# Side-chain swaps in a nanobody against a C-terminal sorting domain protein

The target was a secretion system C-terminal sorting domain-containing protein from the Bacteroidota/Chlorobiota group. The sequence used may represent a single domain of it.

Target sequence: MLPKEFALEQNYPNPFNPITTIKYDLPVDSRVSLVVFNILGQEVVMLANGEQKAGYRSVEWNASNVASGVYFYRLEACNFTSVKKLLLLR

Starting nanobody (VHH, 121 residues): QVQLVETGGGLVQPGGSLRLSCTASGFTSPWTFMNWVRQAPGKGLEWLSSIEGSDGEKLYADSVKGRFTISRDNAKNTLYLQMNSLQPDDTAVYFCAKVDIDYGGNLRGYWGQGTQVTVSS

Predicted complex (target, then binder):
């Protein structure tokens, strides 16, 4: 059972402390980049980078070593790009 | 030429109030994700508050919730931080920071020179 469209879900929980899950959909096998950025646009962590099979995907971010605040996560997969924000509250 | 300029800092007694301003120029997008952060002596950057997009969603760190209020005048491209009930541990350099996200998902971050806030009796 495969997704019909590329999608990036809002992380859950949000706000989070310090672990959140990011889910995304790949309708076809894709080269995936999932990156978290801070409010200065600097990369904080790369949660996914490489080839992934089509399907419903999930990744955790353990943010225990970064400060409370707003962060952005960006999924790039084939021609699909989506950016969402998440809130770390300690 | 992208520029953020913070003003409104100064010396204030404990319990006092200040209003910071951040004027943005050189940006082409009217909506962005704008932020206040500060750096206290001997500490790293601390996120305080954010305002998102044209709808003005506002977020606050627990340490300032109820005392600080973020607001924005889109016509003037100016971000504000109203700071009430200031205490000595609010002493810091305060920075305005802006993130632009284009339709391709590219993020660009900008920040100003900062404005000093000193809370001392």
């Amino acid at each position: 059972m495969l997704p019909k469209e590329f999608a990036l879900e809002q992380n859950y929980p949000n706000p989070f402390n310090p672990i959140t899950t990011i889910k995304y959909d790949l309708p076809v096998d894709s080269r995936v980049s999932l990156v978290v950025f801070n409010i200065l646009g600097q990369e904080v962590v790369m949660l996914a980078n490489g080839e992934q099979k089509a399907g419903y995907r999930s990744v955790e971010w353990n943010a225990s070593n970064v400060a409370s605040g707003v962060y952005f996560y960006r999924l790039e997969a084939c021609n699909f790009t989506s950016v969402k924000k998440l809130l770390l509250l300690r | 030429q992208v520029q953020l300029v913070e003003t409104g800092g100064g010396l204030v007694q404990p319990g006092g109030s200040l209003r910071l301003s951040c004027t943005a120029s050189g940006f082409t997008s009217p909506w962005t994700f704008m932020n206040w952060v500060r750096q206290a002596p001997g500490k790293g950057l601390e996120w305080l508050s954010s305002i998102e997009g044209s709808d003005g969603e506002k977020l606050y760190a627990d340490s300032v919730k109820g005392r600080f209020t973020i607001s924005r005048d889109n016509a003037k491209n100016t971000l504000y931080l109203q700071m009430n009930s200031l205490q000595p541990d609010d002493t810091a350099v305060y920075f305005c920071a802006k993130v632009d996200i284009d339709y391709g998902g590219n993020l660009r971050g900008y920040w100003g020179q900062g404005t000093q806030v000193t809370v001392s009796s």

The site on the target comprised strand residues F37, G41, G69, V70, F72, R74, T81, V83, K84, K85 and L87, and loop residues I39, L40, S68 and L89. Numbering is sequential along each chain and follows no antibody scheme.

Nothing was measured in the laboratory: every structure and outcome was computed. Each mutant was made from, and compared with, the best design so far, called the incumbent. Swaps were carried forward only when a mutant replaced it.

## 1. R108Y

The predicted binding outcome for R108Y, relative to the starting design, was a wash. Neither arginine nor tyrosine at this CDR3 position made steady contact with the target. Binder L59 gained packing against target L87, but this brought no clear benefit, and the swap was not kept.

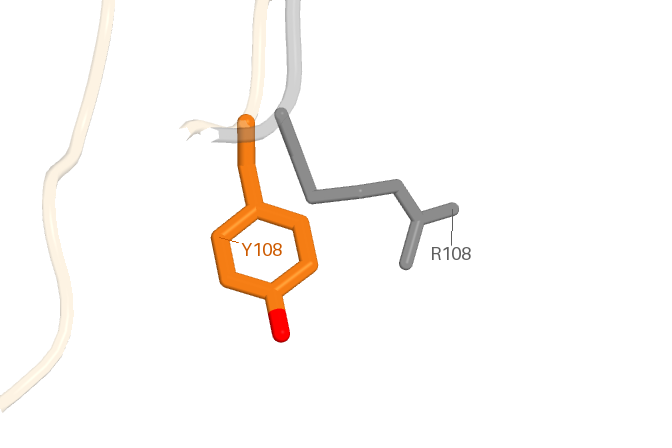
R108Y, with the old side chain in gray and the new in orange; target residues, blue in close-ups, are too distant to appear here. Here and below, any dashes link polar atoms that lie close in one sampled model; the discussion ignores those that don't recur across predictions.

## 2. G109A

Swapped into the incumbent, G109A impaired predicted binding. This CDR3 glycine had only grazed target L40 and G41, and with alanine the nanobody could not be placed confidently. The loop may need either the small size of glycine or its backbone freedom.

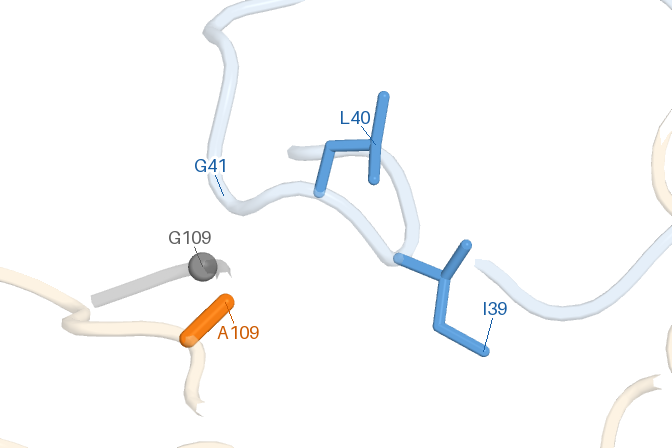
G109A beside target I39, L40 and G41.

## 3. V99I and G109A

In the V99I and G109A mutant, modelled binding was weaker than in the incumbent. V99 in CDR3 had packed against target I39 and F72, but the mutant gave no reliable pose for comparison. Since G109A had caused a loss alone, the result said little about isoleucine at position 99.

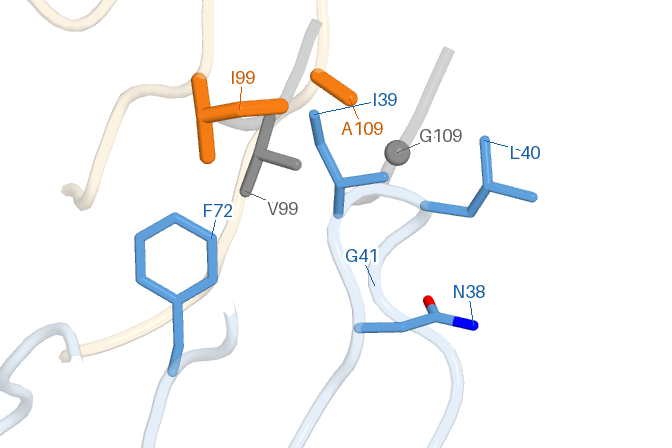
V99I and G109A with target N38, I39, L40, G41 and F72.

## 4. G105L

Against the incumbent, the computed outcome for G105L was a loss. The CDR3 glycine had made a backbone hydrogen bond to target R74, whereas leucine rested against target T81 instead. Binder I101 also lost its packing on target F72, although binder L59 reached target L87. Accommodating a side chain here may have shifted CDR3.

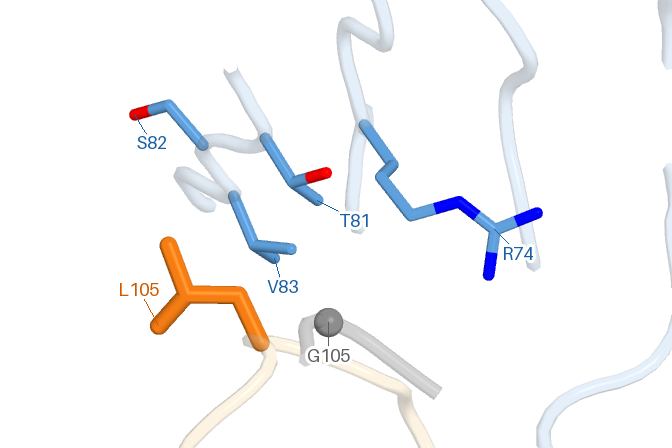
G105L with target R74, T81, S82 and V83.

## 5. F33V and G53S

Introduced together, F33V and G53S greatly boosted predicted binding, and the mutant became the incumbent. F33 in CDR1 had lain against target V70, F72 and K85, of which the smaller valine retained only F72. Position 53 in CDR2 had no steady contact before or after.

Nearby, binder W31 gained packing on target F72, V83 and K84, while binder V99 lost target I39. Removing the phenyl ring plausibly let the broad indole of W31 settle onto the strands. Neither swap was tried alone, however, so the gain belonged to the pair.

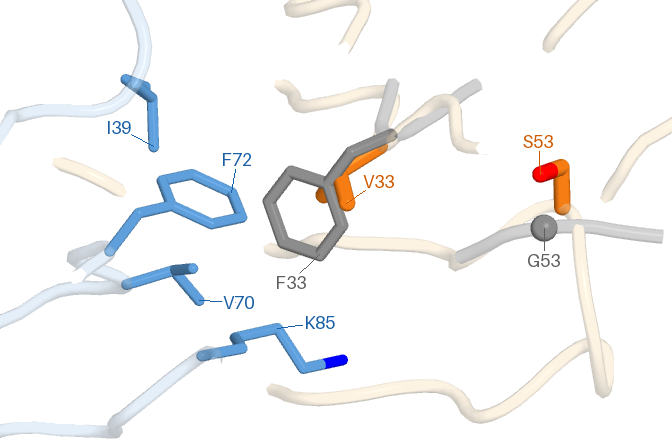
F33V and G53S with target I39, V70, F72 and K85.

## 6. G109D

In the G109D mutant, binding was predicted to be far weaker than in the new incumbent. Glycine had lightly touched target L40, and aspartate left no dependable pose. As with alanine, a side chain seemed poorly tolerated, and a charge beside a leucine may have added to the cost.

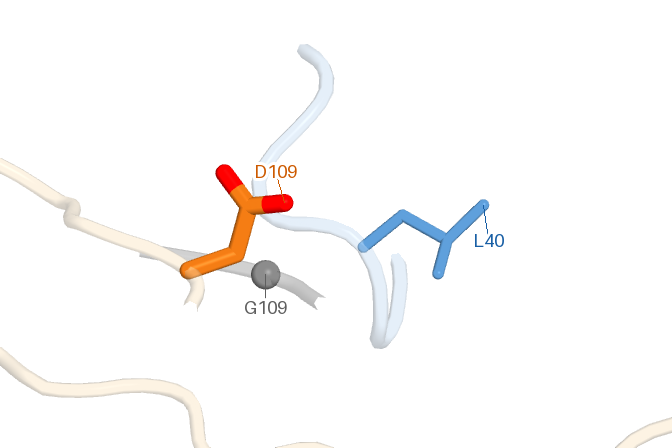
G109D beside target L40.

## 7. S50T and G105R

The modelled outcome for S50T with G105R was a large loss relative to the incumbent. In CDR2, threonine packed against target V70, which serine had only brushed. Arginine at 105 kept the backbone hydrogen bond to target R74 and added packing on target T81.

Binder V99 gained target I39 and L40, but binder W31 lost target F72, K84 and K85. The added contacts apparently did not compensate for disturbing the tryptophan, though the effects of the two swaps could not be separated.

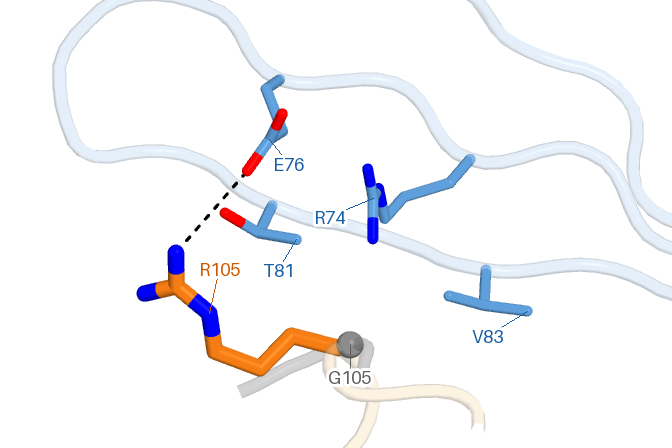
G105R with target R74, E76, T81 and V83.

## 8. I101T

Placed in the incumbent, I101T severely impaired predicted binding. The CDR3 isoleucine had packed against target F72 and V83, and the mutant could not be positioned with confidence. Threonine is also branched, but it is shorter and carries a hydroxyl, which probably suited this nonpolar patch poorly.

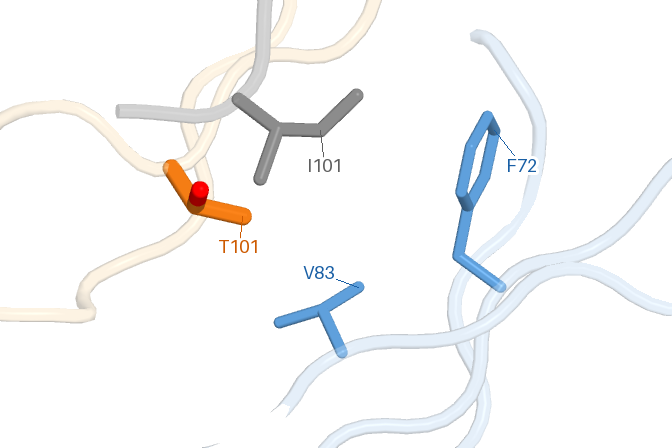
I101T with target F72 and V83.

## 9. R108Y

In the R108Y mutant, now carrying F33V and G53S, computed binding was stronger than in the incumbent, which it replaced. Position 108 still made no steady target contact, but binder V99 regained its packing on target I39. An indirect effect on CDR3 was possible, although the contacts did not establish one. The same swap had been neutral in the starting design, so its value depended on the background.

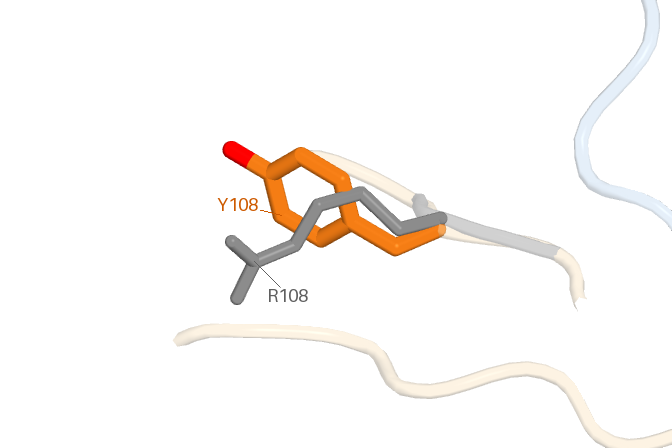
R108Y, with no target residue near enough to be drawn.

## 10. A97F

With the incumbent as the reference, the predicted outcome for A97F was a large loss. Alanine at the base of CDR3 had just reached target I39 and L40, and phenylalanine yielded no trustworthy pose. There was probably too little room for a ring beside this target loop.

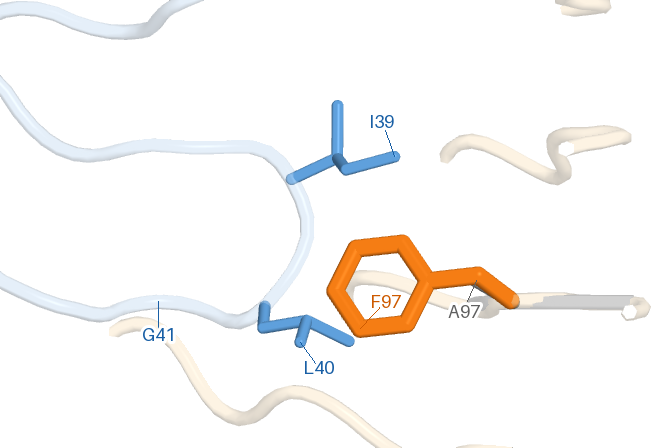
A97F laid onto the earlier design's pose, with target I39, L40 and G41.

## 11. G105S

Swapped into the incumbent, G105S weakened modelled binding. Serine preserved the backbone hydrogen bond to target R74, packed against target R74 and T81, and hydrogen-bonded to the latter. These added contacts did not explain the loss. Every mutant replacing G105 had fared worse, whether or not the backbone bond survived, suggesting that the loop favored a shape most accessible to glycine.

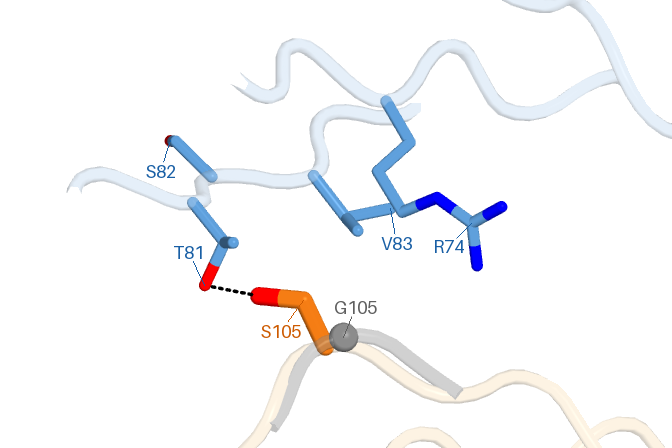
G105S with target R74, T81, S82 and V83.

## 12. A97V and Y110V

In the A97V and Y110V mutant, expected binding was far weaker than in the incumbent. Both CDR3 residues had made only glancing contact, A97 with target I39 and L40, and Y110 with target L40. The mutant's placement was uncertain. Crowding at position 97 would agree with the A97F result, but Y110V may also have contributed.

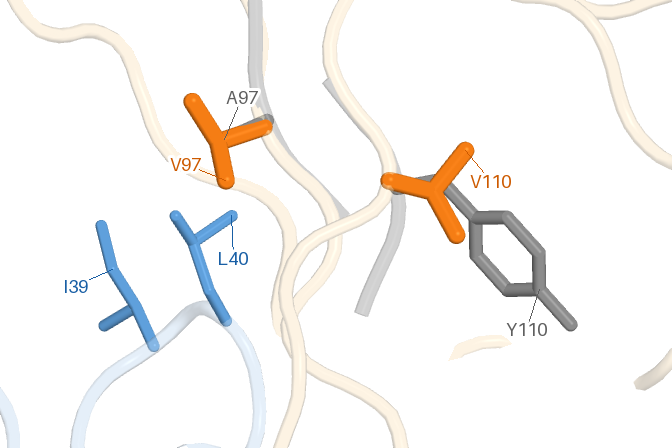
A97V and Y110V laid onto the earlier design's pose, with target I39 and L40.

## 13. E52D

The predicted outcome for E52D was a gain over the incumbent, and the swap was carried forward. Both glutamate and aspartate at this CDR2 position formed a salt bridge with target K85, so the contacts alone did not account for the difference. Being one methylene shorter, aspartate may have held the charge pair with less loss of side-chain freedom.

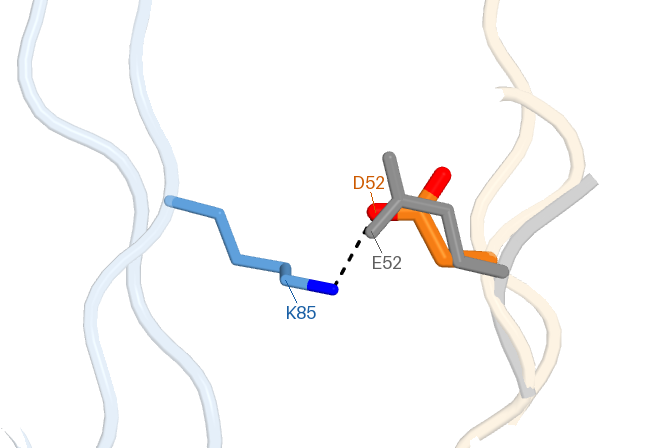
E52D beside target K85.

## 14. V99I

Introduced alone into the incumbent, V99I left computed binding about the same and was not retained. Isoleucine packed against target I39 and F72, just as valine had. This hydrophobic spot seemed to accept an extra carbon without benefiting from it.

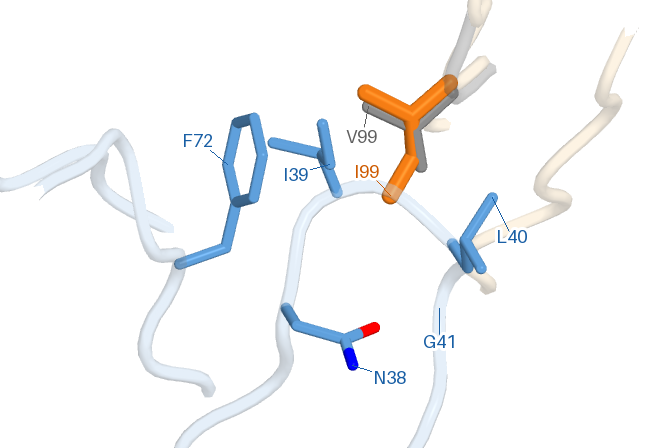
V99I with target N38, I39, L40, G41 and F72.

## 15. Y110W

In the Y110W mutant, predicted binding was about as strong as in the incumbent, so tyrosine stayed. Both aromatic side chains only skimmed target L40, and the larger ring system found no additional packing.

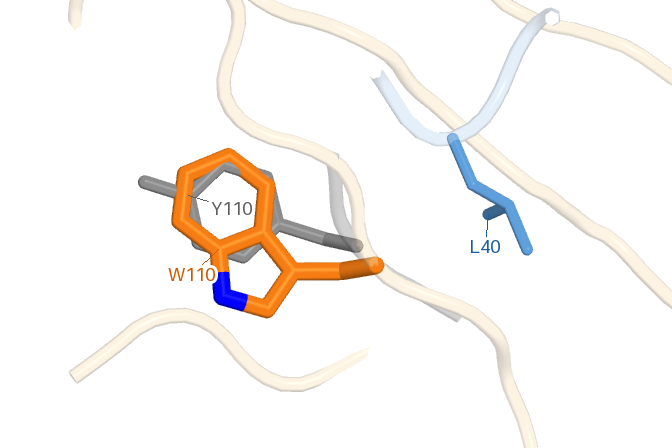
Y110W beside target L40.

## 16. Y108H

Compared with the incumbent, the modelled outcome for Y108H was a wash, and tyrosine was kept. Neither residue touched the target steadily. That histidine served about equally well hinted that the earlier gain came from removing arginine, or from a feature that both rings share.

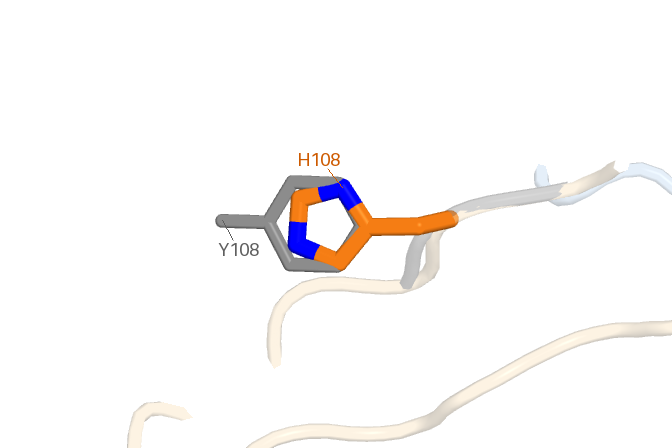
Y108H, with no target residue within drawing range.

## 17. W47I

Swapped into the incumbent, W47I sharply reduced predicted binding. The framework tryptophan had covered target G69, V70 and L87, whereas isoleucine lost these contacts and met target I39 instead. A broad, flat ring likely suited the surface left open by the target glycine, and the change of partner suggested that the nanobody shifted without it.

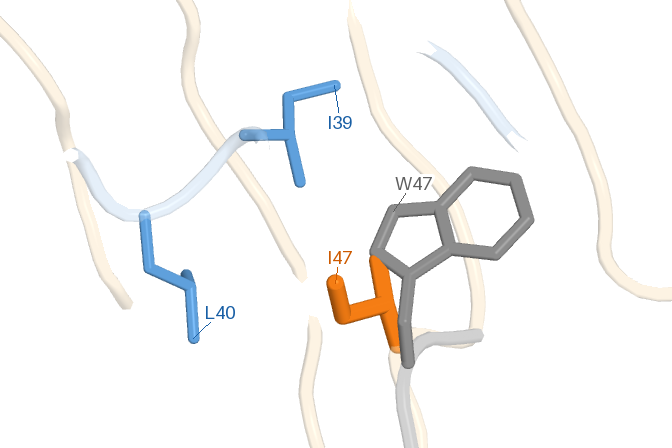
W47I, with the old binder laid onto the new pose, beside target I39 and L40.

## 18. D52Y

In the D52Y mutant, computed binding was far weaker than in the incumbent. Tyrosine packed against target V70 and K85 but could not reproduce the salt bridge to that lysine. Binder W31 also lost its packing on target F72, V83 and K84. The missing charge and the disturbed tryptophan probably both contributed.

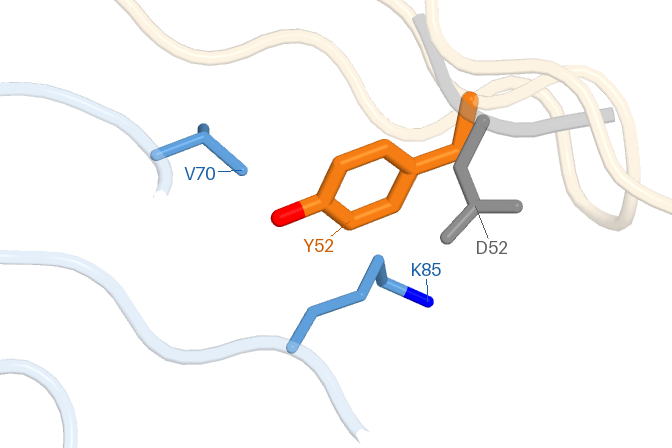
D52Y with target V70 and K85.

## 19. I101T

The predicted outcome for I101T, against an incumbent now including R108Y and E52D, was a loss. Threonine retained target V83 but gave up target F72, while binder L107 gained packing on target V83. The penalty was milder than in mutant 8, but both results pointed to a preference for the larger, nonpolar isoleucine.

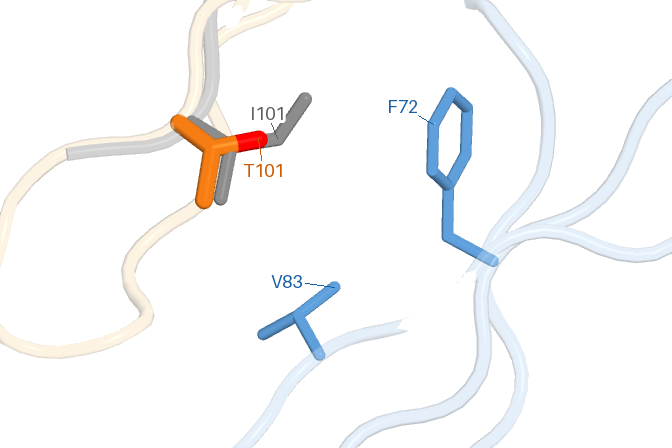
I101T beside target F72 and V83.

## The final design

The best design overall was mutant 13, which carried F33V, E52D, G53S and R108Y. It was predicted to bind far better than the starting nanobody, and its interface was modelled with confidence.

Final sequence: QVQLVETGGGLVQPGGSLRLSCTASGFTSPWTVMNWVRQAPGKGLEWLSSIDSSDGEKLYADSVKGRFTISRDNAKNTLYLQMNSLQPDDTAVYFCAKVDIDYGGNLYGYWGQGTQVTVSS

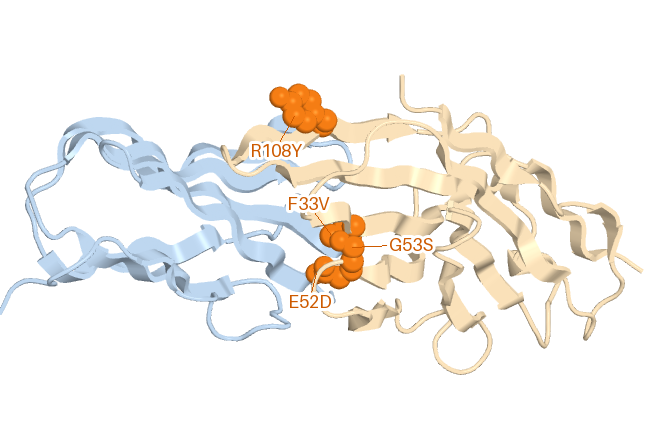
The whole final complex, with the target in pale blue, the binder in pale orange and the side chains that differ from the start as orange spheres.

## What the target wants from a binder

The predictions favored hydrophobic coverage centered on target F72, which binder W31, V33, V99, I101 and L107 all contacted. W31 extended across target V83, K84 and K85 in designs pairing a small V33 with S53. Position 101 favored isoleucine over threonine, while position 99 accepted valine or isoleucine. In the framework, position 47 favored the broad tryptophan ring over target G69, V70 and L87.

Among polar contacts, the predictions favored a short acidic side chain at binder position 52, which joined binder E57 in pairing with target K85. Glycine was preferred at binder positions 105 and 109, whose backbones hydrogen-bonded to target R74 and L40 in the final model. Binder N35, L59, L107 and W111 packed against target I39, L87, F37 and L40, respectively, but were never varied. Away from the main contacts, position 108 did equally well with tyrosine or histidine, and position 110 with tyrosine or tryptophan.

The predictions argued against replacing either glycine, enlarging A97, making position 101 polar, shrinking W47 or exchanging the acid at 52 for an aromatic ring. Added contacts did not by themselves improve predicted binding, and mutants that gained them while disturbing W31 fared far worse.